The target is a DUF7674 family protein from Gammaproteobacteria.

Target sequence: MDSYSELLDYIVSLDSKYQEVWDSEENYHRNEDGDSTMCGVLSEFGQYLQDHQSLESLPYLEPLFQFIEAEADSQSDLGGSIRVCFLENLSHTEAGKKLEKYMGKRTFHYYNGGTFPWNT

Starting nanobody binder, numbered sequentially along its chain: QWQLVESGGGLVQAGGSLRLSCTASGFTEIPRLMAWYRQTAGNEREWVAFIFRSGYSYYAKSVKGRFTISRDNAKNTVYLQMNSLKPEDTAVYYCATVALDPVTGTRTLYWGQGTPVTVSS

In silico complex, binder last:
Amino acid sequence: MDSYSELLDYIVSLDSKYQEVWDSEENYHRNEDGDSTMCGVLSEFGQYLQDHQSLESLPYLEPLFQFIEAEADSQSDLGGSIRVCFLENLSHTEAGKKLEKYMGKRTFHYYNGGTFPWNT
Amino acid sequence: QWQLVESGGGLVQAGGSLRLSCTASGFTEIPRLMAWYRQTAGNEREWVAFIFRSGYSYYAKSVKGRFTISRDNAKNTVYLQMNSLKPEDTAVYYCATVALDPVTGTRTLYWGQGTPVTVSS
Repeated sequence: MDSYSELLDYIVSLDSKYQEVWDSEENYHRNEDGDSTMCGVLSEFGQYLQDHQSLESLPYLEPLFQFIEAEADSQSDLGGSIRVCFLENLSHTEAGKKLEKYMGKRTFHYYNGGTFPWNT
Repeated sequence: QWQLVESGGGLVQAGGSLRLSCTASGFTEIPRLMAWYRQTAGNEREWVAFIFRSGYSYYAKSVKGRFTISRDNAKNTVYLQMNSLKPEDTAVYYCATVALDPVTGTRTLYWGQGTPVTVSS
């Protein structure tokens, strides 16, 4: 995964309603030209999940957190954005607590403020 | 106009293998994401695997190690090699992609017609 556009494609493949949130005038993670970053996409998606009225009923949480676990310890823009812009923002939230059952060891480490890289 | 056509489904005995293909046509650029979903009767479609243009791939836990997704960008085709098939893999398999809708300009999830797979015990 090399761009925020690929990340958006992935998230929309899981939840097509996210495209409407992403295109909203209230989305501050898009610049004036409509461009963004992986951090911007993940920050907005994290907020979407926190605002979701039926979070635990979403059918894609297992595959989503398998993807998160696979990339959480990566030395890449995606890995850094997952740790800082998604997992840290879920920490100490009601949404984060509901999502803990889907978290693997690396995900849970960074969700709790653990330092990169993962130590064995 | 976007069109996704799946093929390769059929009847196979447990432990057997099948290879599904999906060809994308009528588009002007290579899709960034291509995916396989499957659906059993009375259930929602479930994610099986996806692959990016770069070749990065991800799998559902239930199929990891048994299924392999691959793509041939020159042919705009994605494949799903299904090995060690089990009766619980019985489903209609759908190819999917995310592309910009030519009318609205928004990312939209597009589906193929589906190809049925039956795994007998």

Every structure and effect described here comes from computational prediction rather than measurement.

The first round combines the binder substitutions Y56L, Y58F and R107K. Y56 grazes target M1, Y58 rests on target F67 and A70 and hydrogen-bonds to E71, and R107 meets target L8 and Q19 and forms a salt bridge with D9. How would you characterise the outcome?

Predicted binding is greatly impaired, so the starting design remains the running best. The variant cannot be placed reliably on the target, and no single substitution can take the blame.

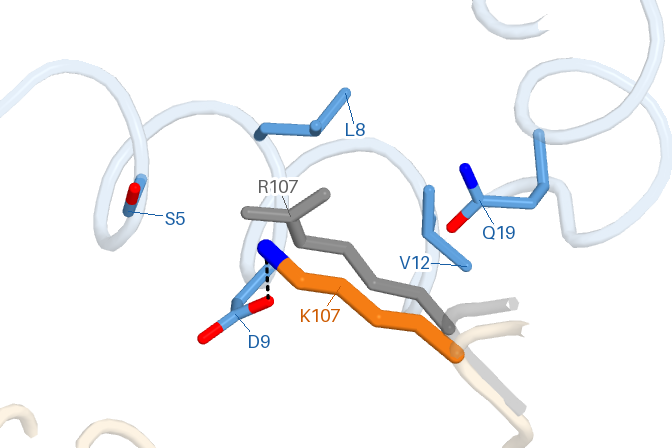
Binder R107K is shown near target S5, L8, D9, V12 and Q19, with the old side chain gray, the new one orange and target residues blue. These views use one predicted model apiece and draw its polar contacts as dashes; the text goes by what most predictions agree on, which may be fewer bonds.

R107V alone replaces the CDR3 arginine that reaches target L8, D9 and Q19. What's the binding verdict?

Unfavorable: binding is predicted to weaken, and R107 stays. No dependable pose emerges. Valine is short and uncharged, so it probably sacrifices both the reach and the salt bridge to target D9.

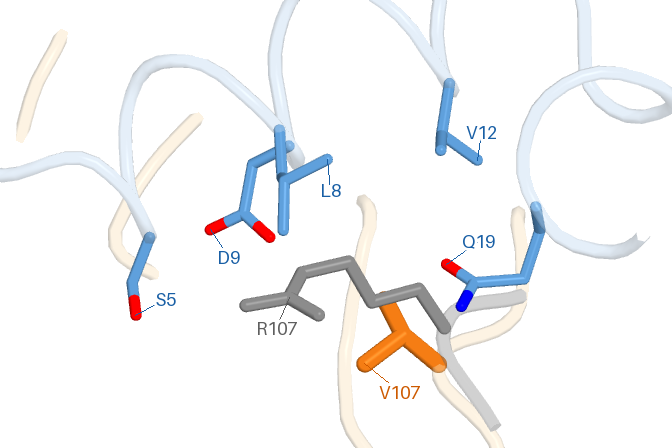
Binder R107V is laid onto the earlier design's pose, near target L8, D9 and Q19.

Binder Y58 contacts target F67, A70 and E71, binder V98 lies against target D9, V12 and S13, and binder L100 has no lasting partner. Are Y58I, V98L and L100E together bad news for binding?

Neither good nor bad: predicted binding is about the same, and the set is not kept. I58 meets target Y10 and F67, L98 meets only target D9, and E100 stays out of contact. The tyrosine's hydrogen bond seems dispensable, although gains and losses could be cancelling.

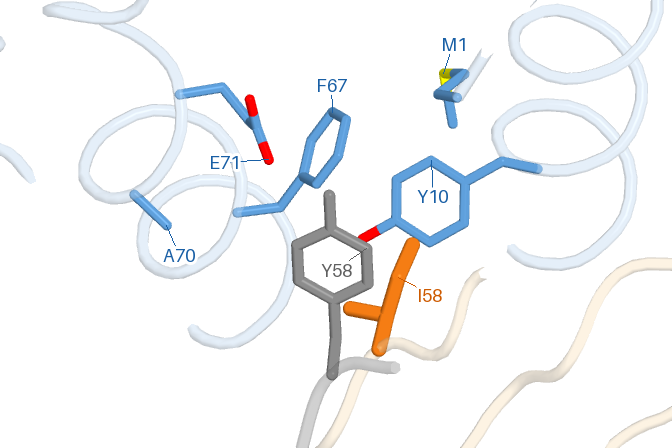
Binder Y58I is shown with target Y10, F67, A70 and E71.

E29, in the binder's CDR1, makes no steady contact with the target. Does E29L compromise recognition?

No, predicted recognition improves, and this becomes the running best. L29 also lacks a steady partner, so its own contacts do not explain the gain. Elsewhere, binder R32 gains a hydrogen bond to target S5 and shifts its packing from E6 to D9, while binder R107 trades packing against target Q19 for a backbone hydrogen bond. Removing a negative charge may suit this acidic target, or the loop may settle differently.

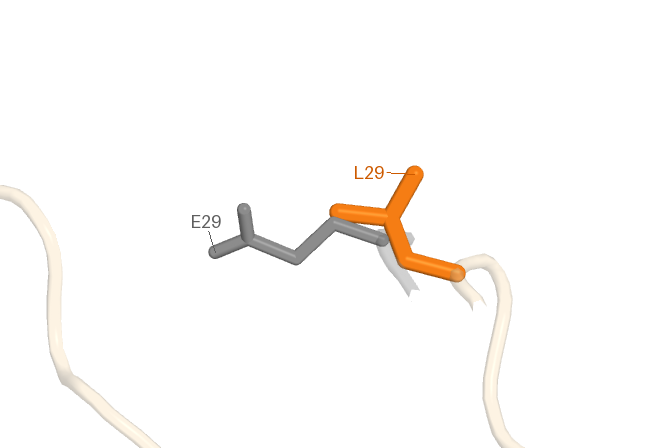
Binder E29L is shown with no target residue close enough to draw.

Binder R32 now bonds to target S5 and D9, while F52 in CDR2 sits against target M1, E6 and Y10. How would you describe the effect of R32V with F52W?

Modelled binding is severely impaired, and both are discarded. The binder's placement becomes uncertain. A lost salt bridge, crowding by the larger tryptophan, or both could be responsible.

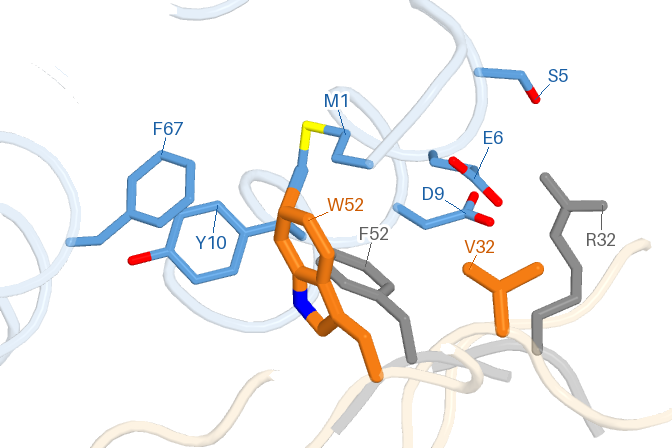
Binder F52W and R32V are shown with target M1, S5, E6, D9 and Y10.

F52L replaces that same ring against target M1, E6 and Y10, and V98L lengthens a side chain now touching target D9 and S13. What's the verdict on the pair?

Favorable: predicted binding is much stronger, and both join the running best. L52 keeps target M1 and E6, while L98 spans target D9, V12 and S13. Binder Y56 takes over the hydrogen bond to target E71 from binder Y58, which now bonds to the backbone of target Q66. The leucines may let the binder seat better against the helices. Neither earns sole credit, and V98L brings no net gain in its earlier combination.

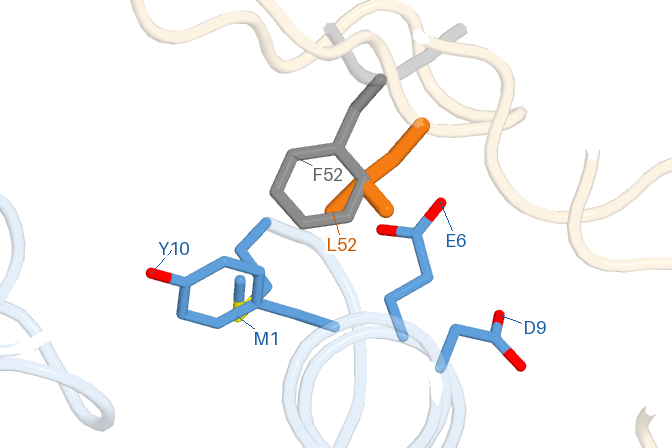
Binder F52L is shown with target M1, E6, D9 and Y10.

Binder Y58 now lies along target Q66, F67 and A70, and binder R107 engages target S5, L8, D9, V12 and Q19. Is Y58S with R107L bad news?

Yes, predicted binding is far weaker, and neither is kept. No trustworthy pose is found. Serine probably offers too little packing surface, and leucine cannot form arginine's salt bridge, but their effects are not separable here.

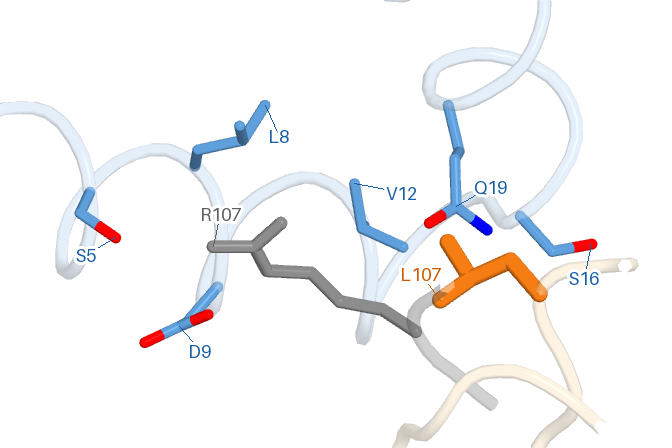
Binder R107L is laid onto the earlier design's pose, near target S5, L8, D9, V12 and Q19.

Binder L33 covers target D9, Y10 and S13, binder L52 touches target M1 and E6, and binder R107 holds its network around target D9. Do L33A, L52P and R107K compromise recognition?

Yes, modelled recognition suffers badly, and the set is dropped. The pose shifts, with A33 only brushing target D9 and P52 only brushing target E6. K107 keeps the salt bridge but none of arginine's other contacts. Smaller side chains likely leave gaps that a preserved charge cannot offset.

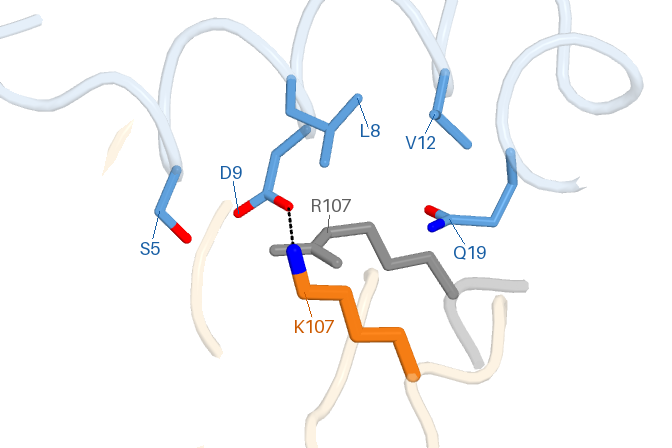
Binder R107K is shown with target S5, L8, D9, V12 and Q19.

In the binder's CDR3, T106 skims target Q19 and L109 skims target S13. How would you characterise binding after T106I and L109F?

It is predicted to be greatly impaired, so the running best stands. I106 still only skims target Q19. F109 settles against target S13, but binder L98 loses that contact, and binder Y58 loses its packing against target Q66. The larger ring may displace more useful packing, though these modest changes do not fully explain so large a loss.

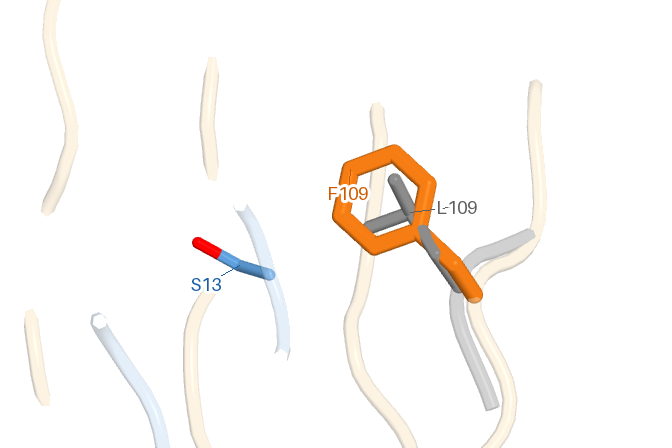
Binder L109F is shown beside target S13.

R32E reverses the charge of a residue bonded to target S5 and D9, and L98H replaces the leucine on target D9, V12 and S13. What's the binding verdict?

Unfavorable: computed binding is far weaker, and both are rejected. The complex has no reliable arrangement. Glutamate plausibly repels target D9, and polar histidine may fit poorly where leucine lies.

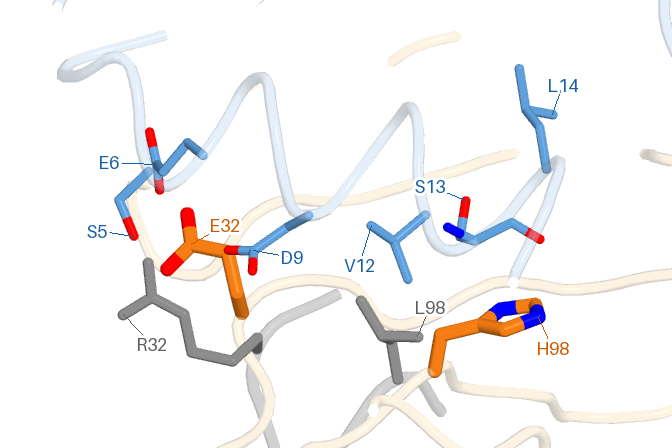
Binder L98H and R32E are laid onto the earlier design's pose, near target S5, D9, V12 and S13.

Binder S57 and V103 have no steady partners, while binder Y58 touches target Q66, F67 and A70 and bonds to the Q66 backbone. Are S57K, Y58L and V103E bad news for binding?

No, they are good news: predicted binding improves, and all three enter the running best. L58 keeps only target F67, K57 and E103 make no steady contact, and binder K61 now reaches target Q66. Leucine seems sufficient beside the target's aromatic ring, but the contacts do not reveal which substitution brings the gain.

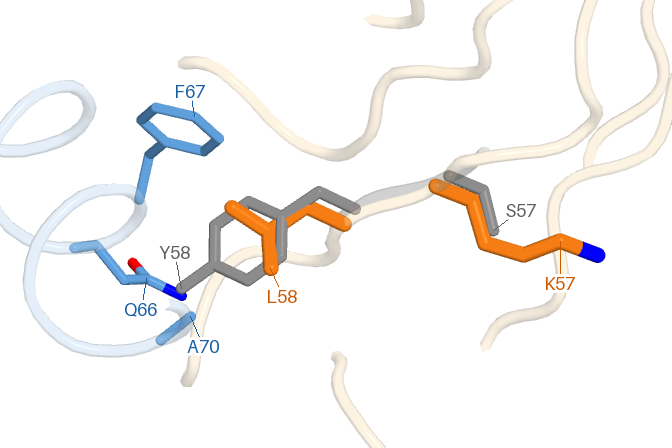
Binder Y58L and S57K are shown with target Q66, F67 and A70.

R53, in the binder's CDR2, hydrogen-bonds through its backbone to target E6. Does R53S compromise recognition?

Yes, predicted recognition is severely compromised, and R53 stays. The variant finds no convincing pose. Serine could make the same backbone bond, so that contact does not explain the loss. Arginine may support the loop's shape or offer favorable charge near the acidic target surface.

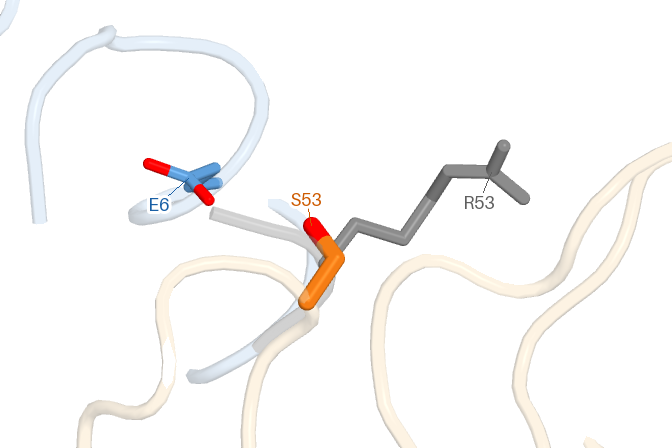
Binder R53S is shown beside target E6.

Binder R32 hydrogen-bonds to target S5 and forms a salt bridge with D9. How would you describe the outcome of R32S alone?

Predicted binding is impaired, and arginine is retained. S32 hydrogen-bonds to target D9, but the salt bridge is gone, as are the links from binder R53, L98 and R107 to target E6, V12 and S5, respectively. Arginine probably supplies charge pairing and steadies the surrounding interface.

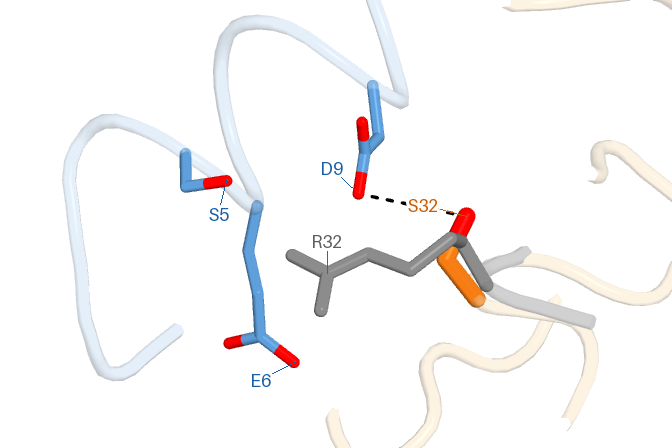
Binder R32S is shown with target S5, E6 and D9.

Binder L98 lies across D9, V12 and S13 on a target helix. What's the verdict on L98K?

Unfavorable: binding is expected to be much weaker, and leucine stays. No pose can be assigned with confidence. Although target D9 offers an opposite charge, partly burying lysine near target V12 probably costs more than any pairing returns.

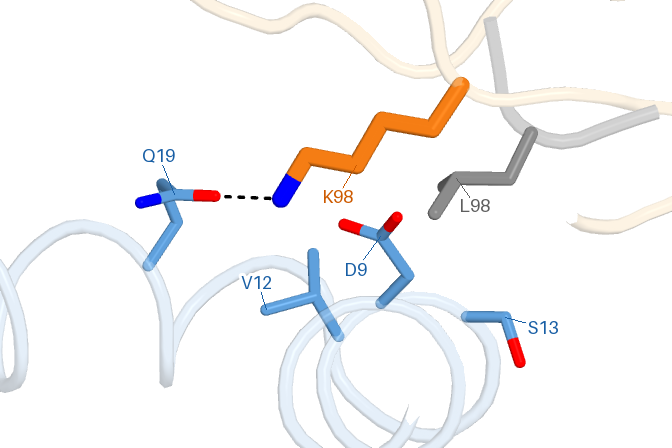
Binder L98K is shown with target D9, V12, S13 and Q19.

L98G removes that same side chain from target D9, V12 and S13. Is this bad news for binding?

Yes, predicted binding falls sharply, and the running best is unchanged. Placement is again uncertain. Glycine likely leaves a hollow and loosens CDR3. Together with the lysine round, this suggests that the position needs nonpolar bulk.

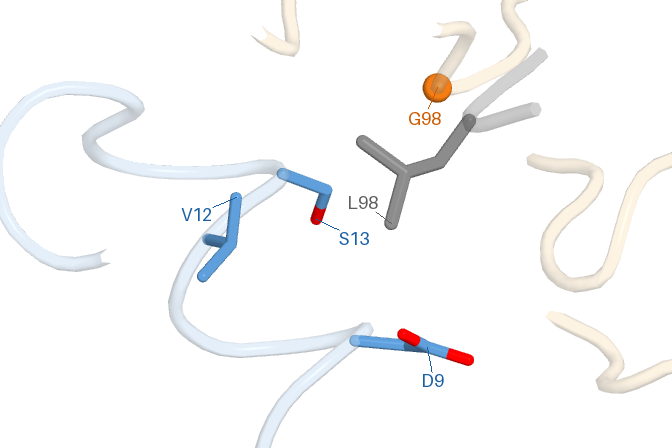
Binder L98G is shown with target D9, V12 and S13.

Binder R32 bonds to target S5 and D9, binder F50 leans on target Y10, and binder L58 touches target F67. Do R32Y, F50Y and L58R compromise recognition?

Yes, modelled recognition is far poorer, and none is carried forward. Without a reliable pose, the possible causes include a lost salt bridge, an awkwardly buried hydroxyl and a charge placed at a nonpolar contact.

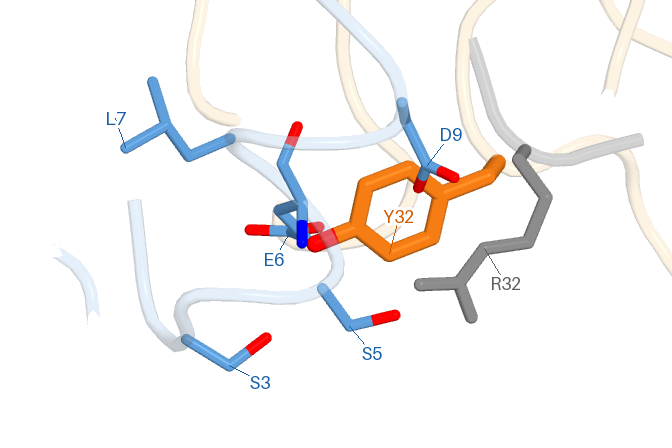
Binder R32Y is laid onto the earlier design's pose, near target S5, E6 and D9.

Binder Y56 rests against target M1, F67 and E71 and hydrogen-bonds to E71, while binder L98 covers target D9, V12 and S13. How would you characterise the outcome of Y56K with L98S?

Predicted binding is greatly impaired, and the pair is dropped. No credible pose remains. Small, polar serine could account for this, given the other results at position 98, so the cost of losing the tyrosine is unknown.

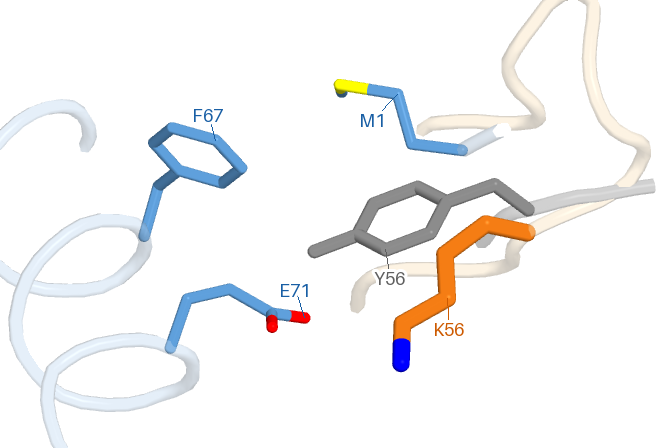
Binder Y56K is laid onto the earlier design's pose, near target M1, F67 and E71.

The best design overall carries E29L, F52L, S57K, Y58L, V98L and V103E. It has a confidently modelled interface and is predicted to bind far better than the starting nanobody.

Final sequence: QWQLVESGGGLVQAGGSLRLSCTASGFTLIPRLMAWYRQTAGNEREWVAFILRSGYKLYAKSVKGRFTISRDNAKNTVYLQMNSLKPEDTAVYYCATLALDPETGTRTLYWGQGTPVTVSS

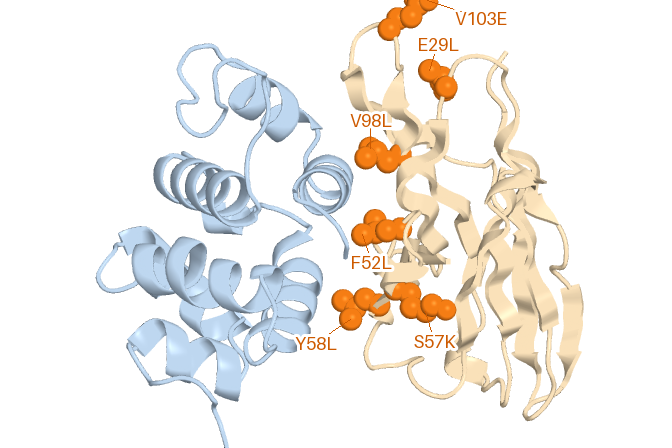
The whole final complex shows the target in pale blue and the binder in pale orange, with side chains that differ from the start as orange spheres.

The predictions favor a binder that surrounds target D9 with positive charge and close packing. Arginines at binder positions 32 and 107 each form a salt bridge with it and hydrogen-bond to target S5, while a medium-sized nonpolar side chain at 98, here leucine, covers target D9, V12 and S13. They also favor arginine at binder position 53, for reasons its contacts leave open, and leucine over glutamate at 29.

Around this core, the best model places binder L33 and F50 on target Y10, binder L52 on target M1 and E6, and binder Y56 and L58 on target F67, with Y56 also bonding to target E71. Nonpolar or aromatic side chains appear to suit these positions, though each is tested only in combination.

The predictions argue against giving up any of the three arginines or putting a charged, polar or tiny residue at binder position 98. They also disfavor two combinations: trimming binder positions 33 and 52 alongside R107K, and enlarging 106 and 109 together.